# An antibody Fv against a TfoX-like protein

How do you grip a surface that mixes charge with grease? That was the problem posed by a TfoX-like protein from Roseobacteraceae. The site was largely helical, with carboxylates crowded around hydrophobic side chains, and carboxylates are costly to take out of water unless they find new partners.

Here is the target: MALGDSDIAFALELFEPLGDLTTRRMFGGMAIYHQGVIFALLRSDATLLLKAEGDFRARLEADGWDRWTHTRKNGTETSMPYYIIPSEVLDDPESASDLARASLDSR

And here is the starting Fv: VH: QVQLVQSGAEVKKPGASVKVSCKASGYNFLLSNIHWVRQAPGQGLEWIGKILPLVEEIHFNQKFEDRATLTVDRSTSTVYMELSSLRSEDTAVYYCAKRKRYALGYWGQGTTVTVSS VL: DIQMTQSPSSLSASVGDRVTITCRTSGNIYSKLAWYQQKPGKAPKLLIYNANILEDAVPSRFSGSGSGTDYTLTISSLQPEDFATYYCQHYYGISWTFGGGTKVEIK

Modelled complex:
């Protein structure tokens, strides 16, 4: 069904150093905002993704981050501007928060 | 295993610059901050700043913001800390350090910088 | 910026003594506090993180306590190898700060 409370708590704790976090439920997932600007998405399967545009996106892709893709009913794929956060970053709130700042700055 | 290996001791005159290196190994260099901390003789530890190599996101202690520079060489997994306009009070041991989960659990061996006329 | 006041700045003690060192912060750091031990000529060694969690291989005579703005490092029975300088440090937010240090000397 939907995200558990522990999944949400993990994501908020991870980005705690950034401060000023708000969330919005979105069809089984959760969007995460800093000062009203979206930077991350917690998918319904508890996968945490980082929004990236511009030069920031290019750096994540060069480092091999997986971009979220969605397969439509007609078999075509739609790429979302969200990247799966690697486990090394999930274990490091400091790095996660600095990457979140880079995401925010890429807007 | 995580290792941070720093460049050797430096002797500088007032007004010069110093560039200290920190070569990292044993982890994904691009995805973890390298912190810089110094300690003047007989004094406590002073946080200088940090850099996240992947995106070169830099944060400084305000005291150092106008004189310090952090740069990265991705090909050698090395961070450089440069301090310009040196004064005698910049004489210190300079450390690079990295988090182990939450706090600074991995430290370089230290680099002594002496600033004297 | 959050300021840290560590006390005492030095103390003299005998082997077997119970030693208590305190660290006060100018604002809440939500237990994002570490304690380090430093011996002359060496890099600091992490003892305790998140206020009360012992780092691997740290003897159980070391303990941490506190929350909010008041934190304590306790050595329950001082050993010869414990004569060193101790530092608290917060890692809440972007700007990190060390306490002024406490030198523990043999009486």
């Amino acid at each position: 069904m939907a995200l558990g409370d522990s999944d949400i708590a993990f994501a908020l704790e991870l980005f705690e150093p950034l401060g000023d976090l708000t969330t919005r439920r979105m069809f089984g997932g959760m969007a995460i905002y800093h000062q009203g600007v979206i930077f991350a998405l917690l998918r319904s399967d508890a996968t945490l993704l980082l929004k990236a545009e511009g030069d920031f996106r290019a750096r994540l892709e060069a480092d091999g981050w997986d971009r979220w893709t969605h397969t439509r009913k007609n078999g075509t794929e739609t790429s979302m501007p969200y990247y799966i956060i690697p486990s090394e970053v999930l274990d490091d709130p400091e790095s996660a928060s600095d990457l979140a700042r880079a995401s925010l700055d890429s807007r | 295993q995580v290792q941070l290996v720093q460049s050797g001791a430096e002797v500088k005159k007032p007004g010069a610059s110093v560039k200290v290196s920190c070569k990292a190994s044993g982890y994904n260099f691009l995805l973890s901050n390298i912190h810089w901390v110094r300690q003047a003789p007989g004094q406590g530890l002073e946080w200088i700043g940090k850099i996240l190599p992947l995106v070169e996101e830099i944060h400084f202690n305000q005291k150092f913001e106008d004189r310090a520079t952090l740069t990265v060489d991705r090909s050698t997994s090395t961070v450089y800390m440069e301090l310009s306009s040196l004064r005698s009070e910049d004489t210190a041991v300079y450390y690079c350090a990295k988090r182990k989960r939450y706090a600074l659990g991995y430290w370089g061996q230290g680099t002594t910088v002496t600033v004297s006329s | 910026d959050i300021q840290m006041t560590q006390s005492p700045s030095s103390l003299s003690a005998s082997v077997g003594d119970r030693v208590t060192i305190t660290c006060r912060t100018s604002g809440n750091i939500y237990s994002k506090l570490a304690w380090y031990q430093q011996k002359p000529g060496k890099a600091p060694k992490l003892l305790i993180y998140n206020a009360n969690i012992l780092e691997d291989a740290v003897p159980s005579r070391f303990s941490g306590s506190g929350s909010g703005t008041d934190y304590t490092l306790t050595i329950s029975s001082l050993q010869p190898e414990d004569f060193a300088t101790y530092y608290c440090q917060h890692y809440y937010g972007i700007s990190w700060t060390f306490g002024g240090g406490t030198k523990v000397e043999i009486k």

Every structure and effect you will meet was predicted by a model, and none was tested at the bench. Binder residues carry VH or VL, numbered sequentially along each chain; unprefixed residues are the target's. Each mutant was built on and compared with the best design so far, which I call the template.

## VH p.Leu54Tyr + p.His59Phe

Let's begin in CDR-H2. VH Leu54 lay against Asp63 and hydrogen-bonded to Arg59 through its backbone, while VH His59 grazed Asp98 and Arg101. With tyrosine and phenylalanine there, the predicted association seemed to deteriorate.

Yet the tyrosine added hydrogen bonds to Asp63 and Trp65, and the phenylalanine rested on Arg101. VH Val55 lost Leu99, so perhaps the extra bulk unsettled a neighbour.

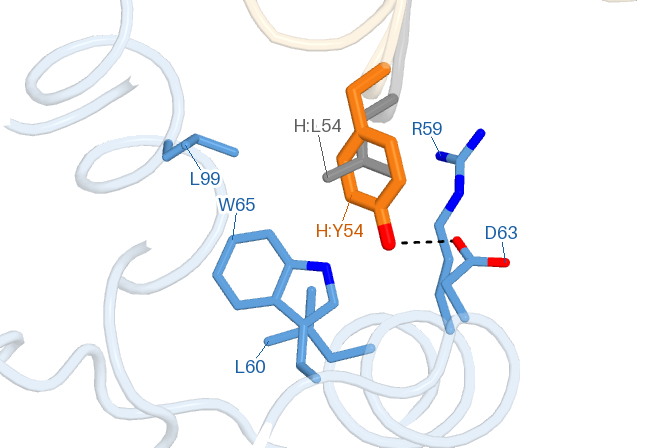
VH p.Leu54Tyr near Arg59, Asp63 and Trp65, with the old side chain gray, the new one orange and target residues blue. In every panel, a dashed line is a polar contact in that particular model; the text goes by what most predictions agree on, which may be fewer bonds.

## VH p.His59Tyr + p.Arg99Glu

VH His59 was peripheral, whereas VH Arg99, in CDR-H3, formed salt bridges with Asp92 and Glu94. What happened to predicted binding was that it fell steeply.

No dependable bound arrangement emerged. Facing those carboxylates with another was the likely trouble, though the tyrosine could have contributed.

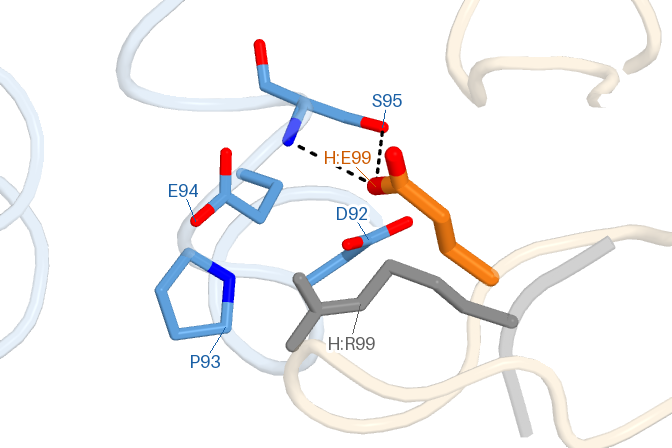
VH p.Arg99Glu near Asp92 and Glu94.

## VH p.Leu30Met + p.Glu57Leu

VH Leu30, in CDR-H1, only brushed Asp63. VH Glu57, in CDR-H2, leaned on Asp98 with its charge close to Asp105. This entry was a predicted improvement, and it became the template.

The methionine stayed marginal, while the leucine kept the Asp98 contact without the negative charge. Relief of repulsion seemed the likeliest explanation.

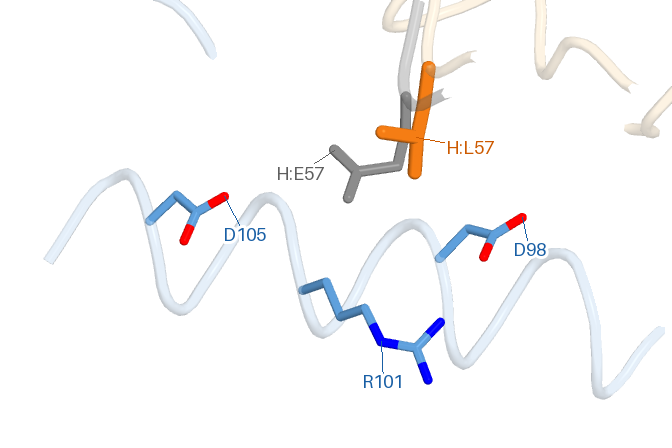
VH p.Glu57Leu near Asp98, Arg101 and Asp105.

## VH p.Leu31Ile + p.Arg99Lys

VH Leu31 nestled against Trp65, Pro86, Glu88 and Val89, its backbone bonded to Ser95. VH Arg99 paired with Asp92 and Glu94. The isoleucine and lysine mutant was expected to bind less avidly than the template.

Lysine preserved both salt bridges, but isoleucine lost Trp65 and Pro86. Branching nearer the backbone may have cost it reach.

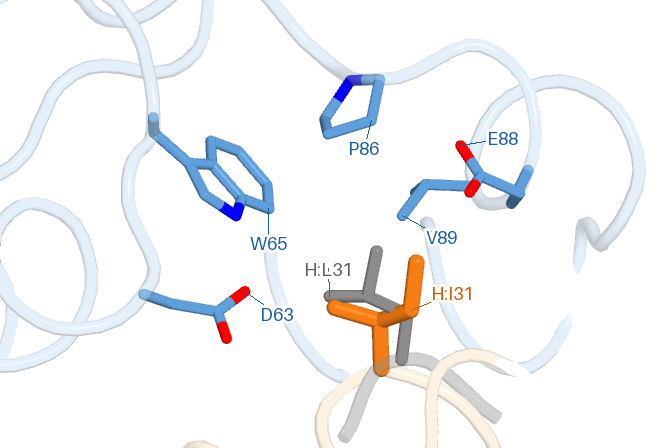
VH p.Leu31Ile near Trp65, Pro86, Glu88 and Val89.

## VH p.Leu31Tyr + p.Glu56Ser

Here tyrosine replaced that same leucine in the Trp65 and Pro86 patch, and serine replaced VH Glu56, which skimmed Arg59. By the model's reckoning, this variant bound about as well as the template, which stayed.

Tyrosine gave up Trp65 but retained Pro86, Glu88 and Val89, which may have sufficed. Nearby, VH Val55 took over the Arg59 contacts from VH Leu54.

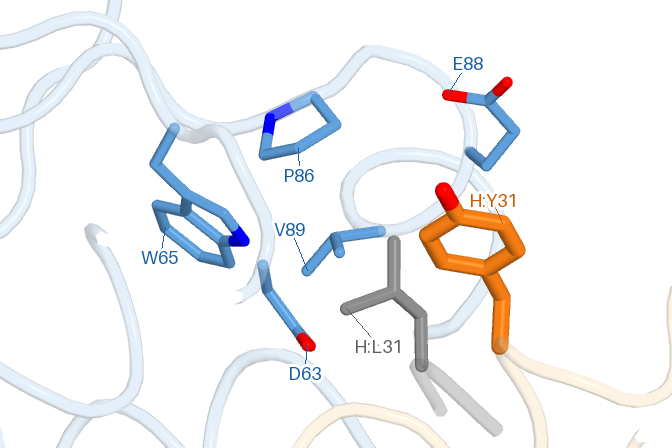
VH p.Leu31Tyr near Trp65, Pro86, Glu88 and Val89.

## VH p.Leu104Met + VL p.Ile94Thr

Neither VH Leu104, in CDR-H3, nor VL Ile94, in CDR-L3, touched the target consistently in the template. With methionine and threonine, the modelled association seemed to improve, and both were carried forward.

The new residues made no lasting contact either, so the interface left this gain unexplained.

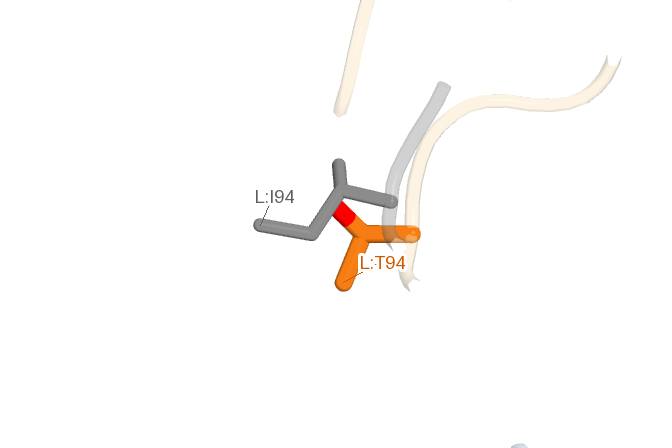
VL p.Ile94Thr, with no target residue close enough to draw.

## VH p.Asn33Tyr + VL p.Trp96Asn

VH Asn33, in CDR-H1, sat against Glu94 and hydrogen-bonded to Asp98; VL Trp96, in CDR-L3, lightly touched Glu94. What predicted binding did here was go down.

Tyrosine still bonded to Asp98, but VH Lys50 lost its salt bridge there, and VL Asn96 made no stable contact. The ring may have crowded the polar network, or the tryptophan may have been missed.

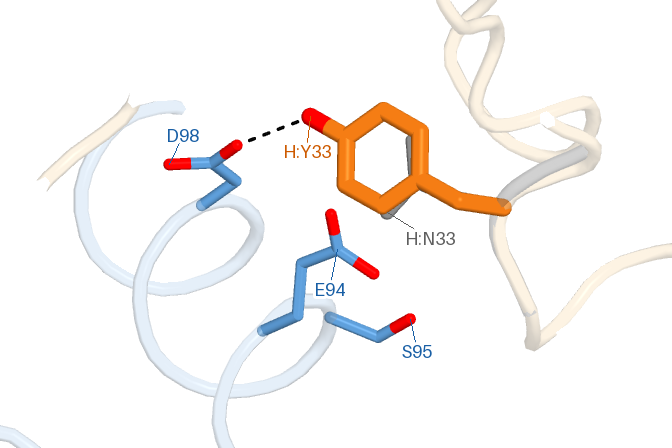
VH p.Asn33Tyr near Glu94, Ser95 and Asp98.

## VH p.Val55Met + p.Leu57Phe

Back in CDR-H2, VH Val55 fitted against Phe56, Leu99 and Ala102, and VH Leu57 against Asp98. Enlarging both gave an entry predicted to be a large regression.

Methionine traded Leu99 and Ala102 for Arg59, phenylalanine reached Ala102, and a salt bridge from VH Glu56 to Arg59 disappeared. The pair was probably too bulky for this hydrophobic patch.

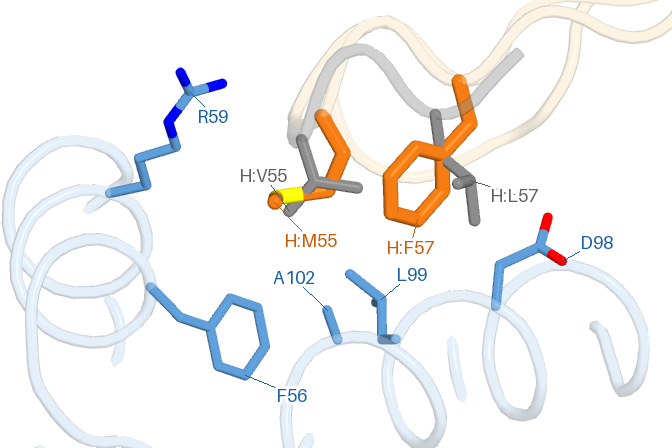
VH p.Val55Met + p.Leu57Phe near Phe56, Arg59, Asp98, Leu99 and Ala102.

## VH p.Leu52Met + p.Leu54Trp

In the same loop, VH Leu52 covered Asp98 and Leu99, and VH Leu54 met Arg59, Asp63 and Trp65. The methionine and tryptophan mutant was expected to bind far less avidly.

Methionine added Ser95, and tryptophan spread onto Phe56, Leu60 and Leu99. But VH Val55 lost Phe56 and Leu99, and VH Leu31 lost Trp65. The indole apparently gained ground at its neighbours' expense.

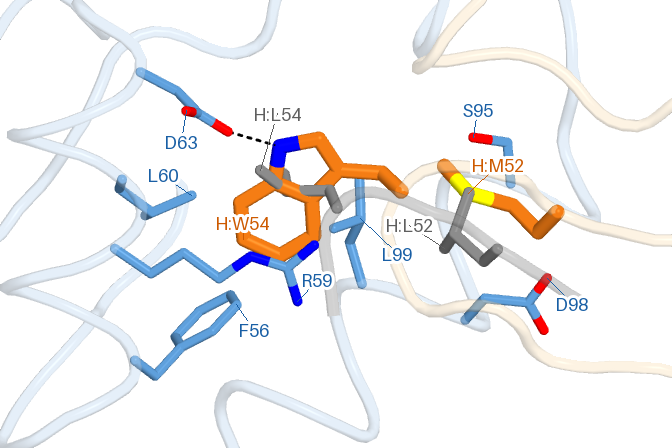
VH p.Leu52Met + p.Leu54Trp near Phe56, Arg59, Asp63, Asp98 and Leu99.

## VH p.Leu31Val + p.Asn33Leu

Recall that VH Leu31 filled the patch around Trp65, Pro86 and Val89, and VH Asn33 bonded to Asp98. By the model's reckoning, the valine and leucine variant was a much weaker binder.

The complex could not be placed reliably, leaving only chemistry to guide us: valine is shorter, and a leucine side chain cannot hydrogen-bond to a carboxylate.

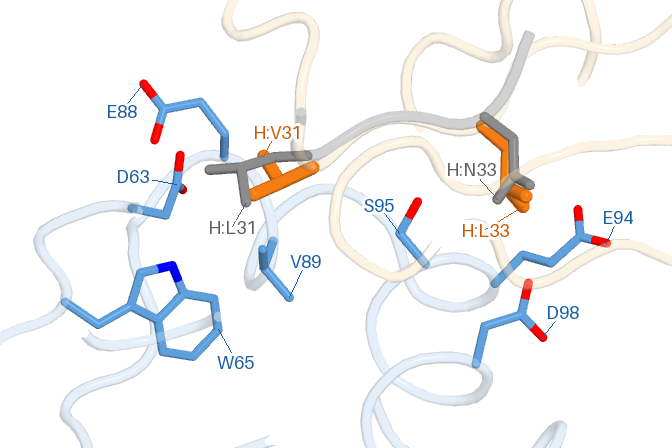
VH p.Leu31Val + p.Asn33Leu near Trp65, Val89, Glu94 and Asp98.

## VH p.Asn28Arg + p.Arg99Lys

VH Asn28, in CDR-H1, hardly reached Asp63 and Glu88, and VH Arg99 now paired with Glu94 alone. With arginine and lysine, the predicted association seemed to improve, giving us a new template.

VH Arg28 formed salt bridges with both Asp63 and Glu88, while the lysine held Glu94. VH Arg101 also gained a bond to the Asp91 backbone. The new bridges were the plausible cause, although neither mutation was tried alone.

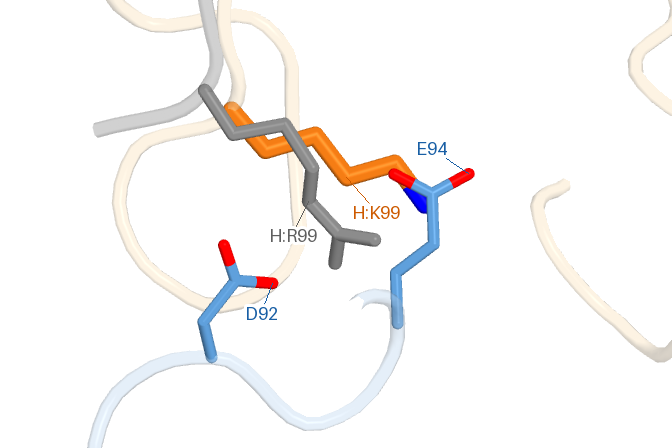
VH p.Arg99Lys near Asp92 and Glu94.

## VH p.Asn33Val + p.Arg101Lys

VH Asn33 bonded to Asp98, while VH Arg101, in CDR-H3, bonded to the backbones of Leu90 and Asp91 and lay on Pro93. What happened to computed binding was that it dropped.

Valine touched Glu94 and Ser95 but lost Asp98, and lysine merely grazed the target. Charge alone apparently could not replace the guanidinium's spread of hydrogen-bond donors, though either loss could have mattered.

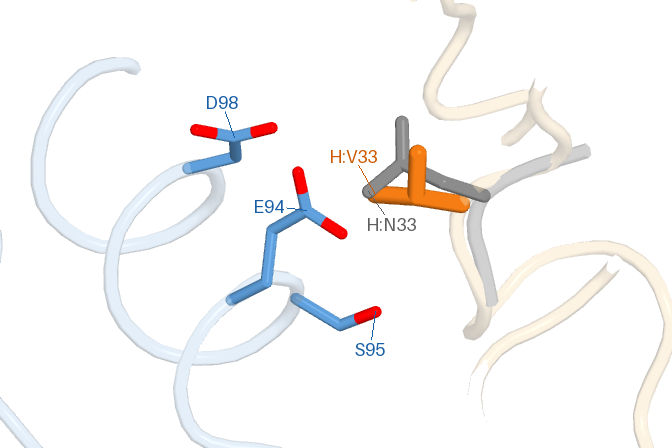
VH p.Asn33Val near Glu94, Ser95 and Asp98.

## VH p.Leu31Glu + p.Leu54Tyr

VH Leu31 rested on Trp65, Pro86 and Val89, and VH Leu54 on Arg59 and Asp63. The glutamate and tyrosine entry was a large predicted regression.

Glutamate bonded to Trp65 but left Pro86 and Val89 and approached Asp63, which lost its bridge to VH Arg28. Tyrosine extended to Phe56, Leu60 and Leu99. Repulsion and lost packing probably both hurt.

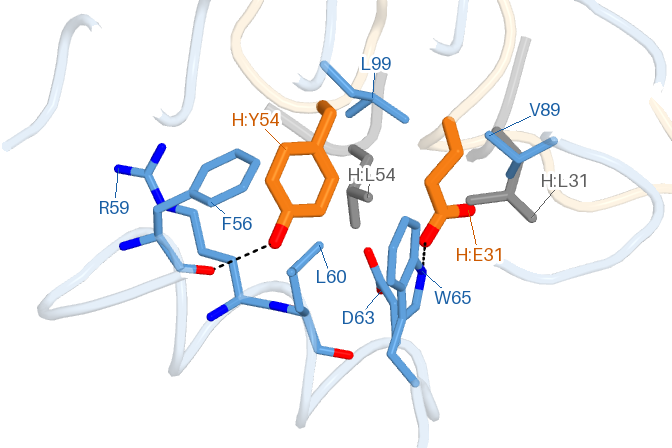
VH p.Leu31Glu + p.Leu54Tyr near Arg59, Asp63, Trp65 and Val89.

## VH p.Leu54Phe + p.Arg101Phe

Phenylalanine replaced both VH Leu54, beside Arg59 and Asp63, and VH Arg101, with its bonds to Leu90 and Asp91. This mutant was expected to bind much less avidly than the template.

VH Phe54 reached Leu99, which VH Val55 again lost. VH Phe101 held Asp91, bonding backbone to backbone, but abandoned Leu90 and Pro93. Crowding and missing side-chain donors were both plausible costs.

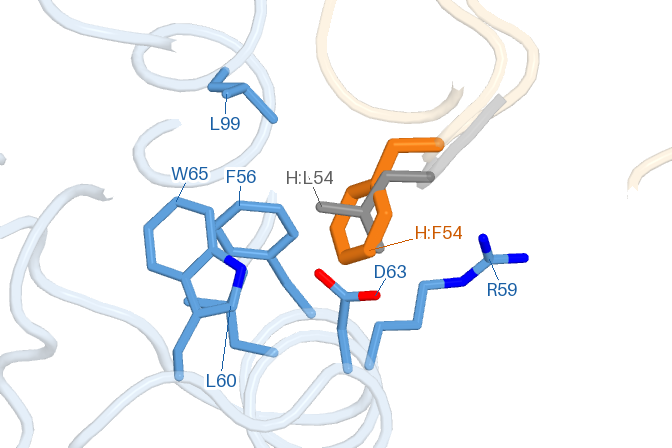
VH p.Leu54Phe near Phe56, Arg59, Asp63 and Leu99.

## VH p.Arg28His + p.Leu54Glu

VH Arg28 bridged Asp63 and Glu88, and VH Leu54 also touched Asp63. By the model's reckoning, the histidine and glutamate variant was a far weaker binder.

Histidine rested on Glu88 without either salt bridge, and glutamate brought its charge close to Asp63. Although framework VH Arg74 picked up that aspartate, attraction had seemingly been exchanged for repulsion.

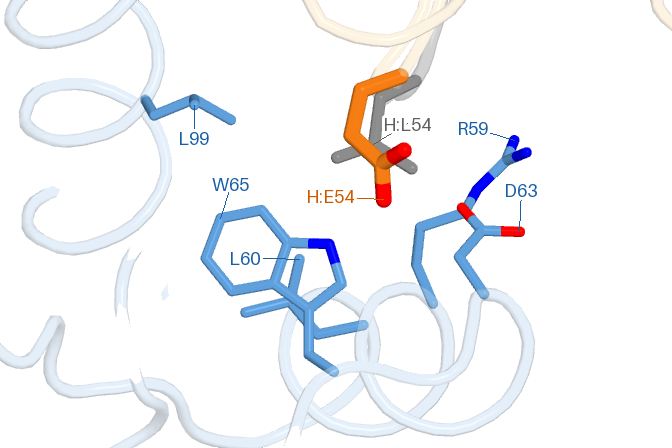
VH p.Leu54Glu near Arg59, Leu60, Asp63 and Leu99.

## VH p.Ser32Arg + p.Arg101His

VH Ser32, in CDR-H1, hydrogen-bonded to Asp92, and VH Arg101 held the adjoining Leu90 and Asp91 backbones. With arginine and histidine in their places, the modelled association seemed to deteriorate sharply.

VH Arg32 gained a salt bridge to Asp92 and a bond to the Glu88 backbone, but histidine lost any persistent contact. That loss may have outweighed the gain.

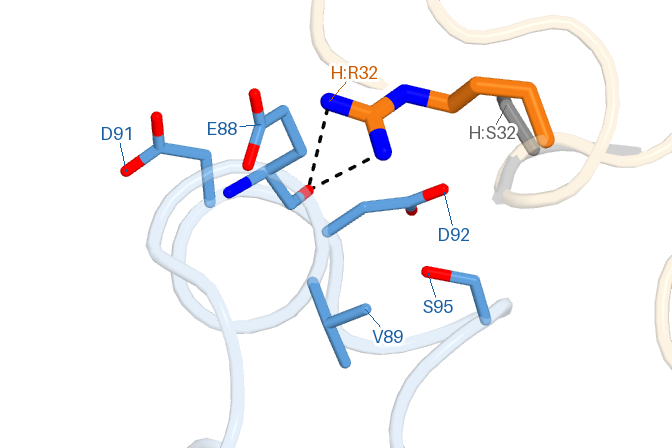
VH p.Ser32Arg near Glu88, Asp92 and Ser95.

## VH p.Met30Phe + p.Arg101Leu

VH Met30 only brushed Asp63, whereas VH Arg101 engaged Leu90, Asp91 and Pro93. What predicted binding did with phenylalanine and leucine was decline.

The phenylalanine remained marginal, and leucine simply lay on Asp91. The missing hydrogen bonds were again the likely cost.

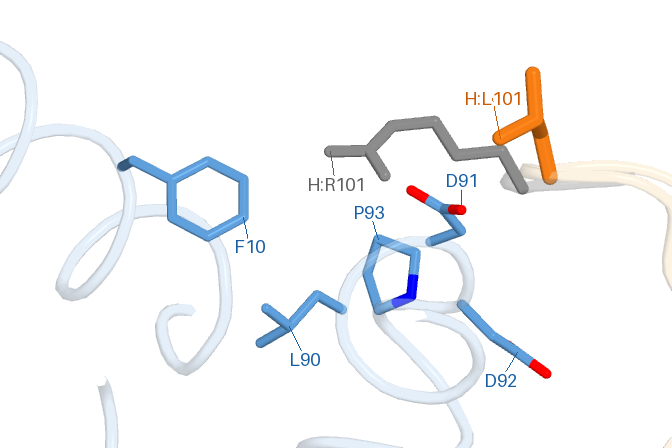
VH p.Arg101Leu near Leu90, Asp91 and Pro93.

## What this target wants

The best design combined VH p.Asn28Arg + p.Leu30Met + p.Glu57Leu + p.Arg99Lys + p.Leu104Met with VL p.Ile94Thr. It was predicted to bind far better than the starting Fv, with a confidently modelled interface.

Here is its sequence: VH: QVQLVQSGAEVKKPGASVKVSCKASGYRFMLSNIHWVRQAPGQGLEWIGKILPLVELIHFNQKFEDRATLTVDRSTSTVYMELSSLRSEDTAVYYCAKKKRYAMGYWGQGTTVTVSS VL: DIQMTQSPSSLSASVGDRVTITCRTSGNIYSKLAWYQQKPGKAPKLLIYNANILEDAVPSRFSGSGSGTDYTLTISSLQPEDFATYYCQHYYGTSWTFGGGTKVEIK

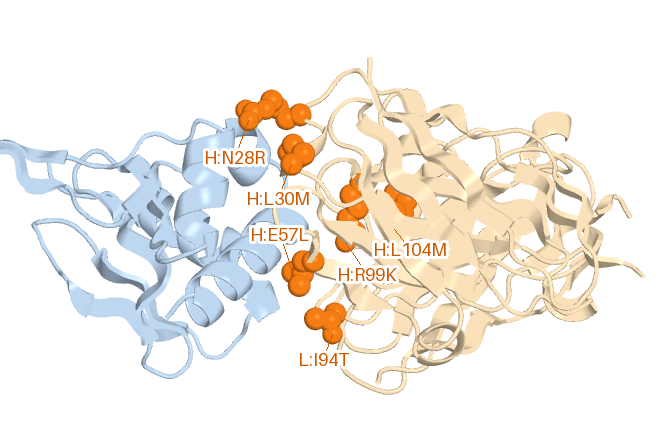
The final complex, target pale blue and binder pale orange, with side chains that differ from the start as orange spheres.

So what should you take home, remembering that mutations always came in pairs? The predictions favored positive charges facing the carboxylates: VH Arg28 at Asp63 and Glu88, VH Lys50 at Glu94 and Asp98, and lysine or arginine at VH 99 beside Glu94. Compact polar residues completed the network, with VH Ser32 bonding to Asp92, VH His35 to Glu94 and VH Asn33 to Asp98. VH 101 seemed to need arginine itself, for the Leu90 and Asp91 backbones.

For packing, the predictions favored modest aliphatic side chains: leucine at VH 52, 54 and 57 and valine at VH 55, across Phe56, Arg59, Asp98 and Leu99. VH 31 seemed to need enough reach for Pro86 and Val89, which leucine supplied and tyrosine could match.

They argued against glutamate at VH 31, 54, 57 or 99, branching near the backbone at VH 31, and aromatic bulk at VH 54, where additional contacts repeatedly came with weaker predicted binding.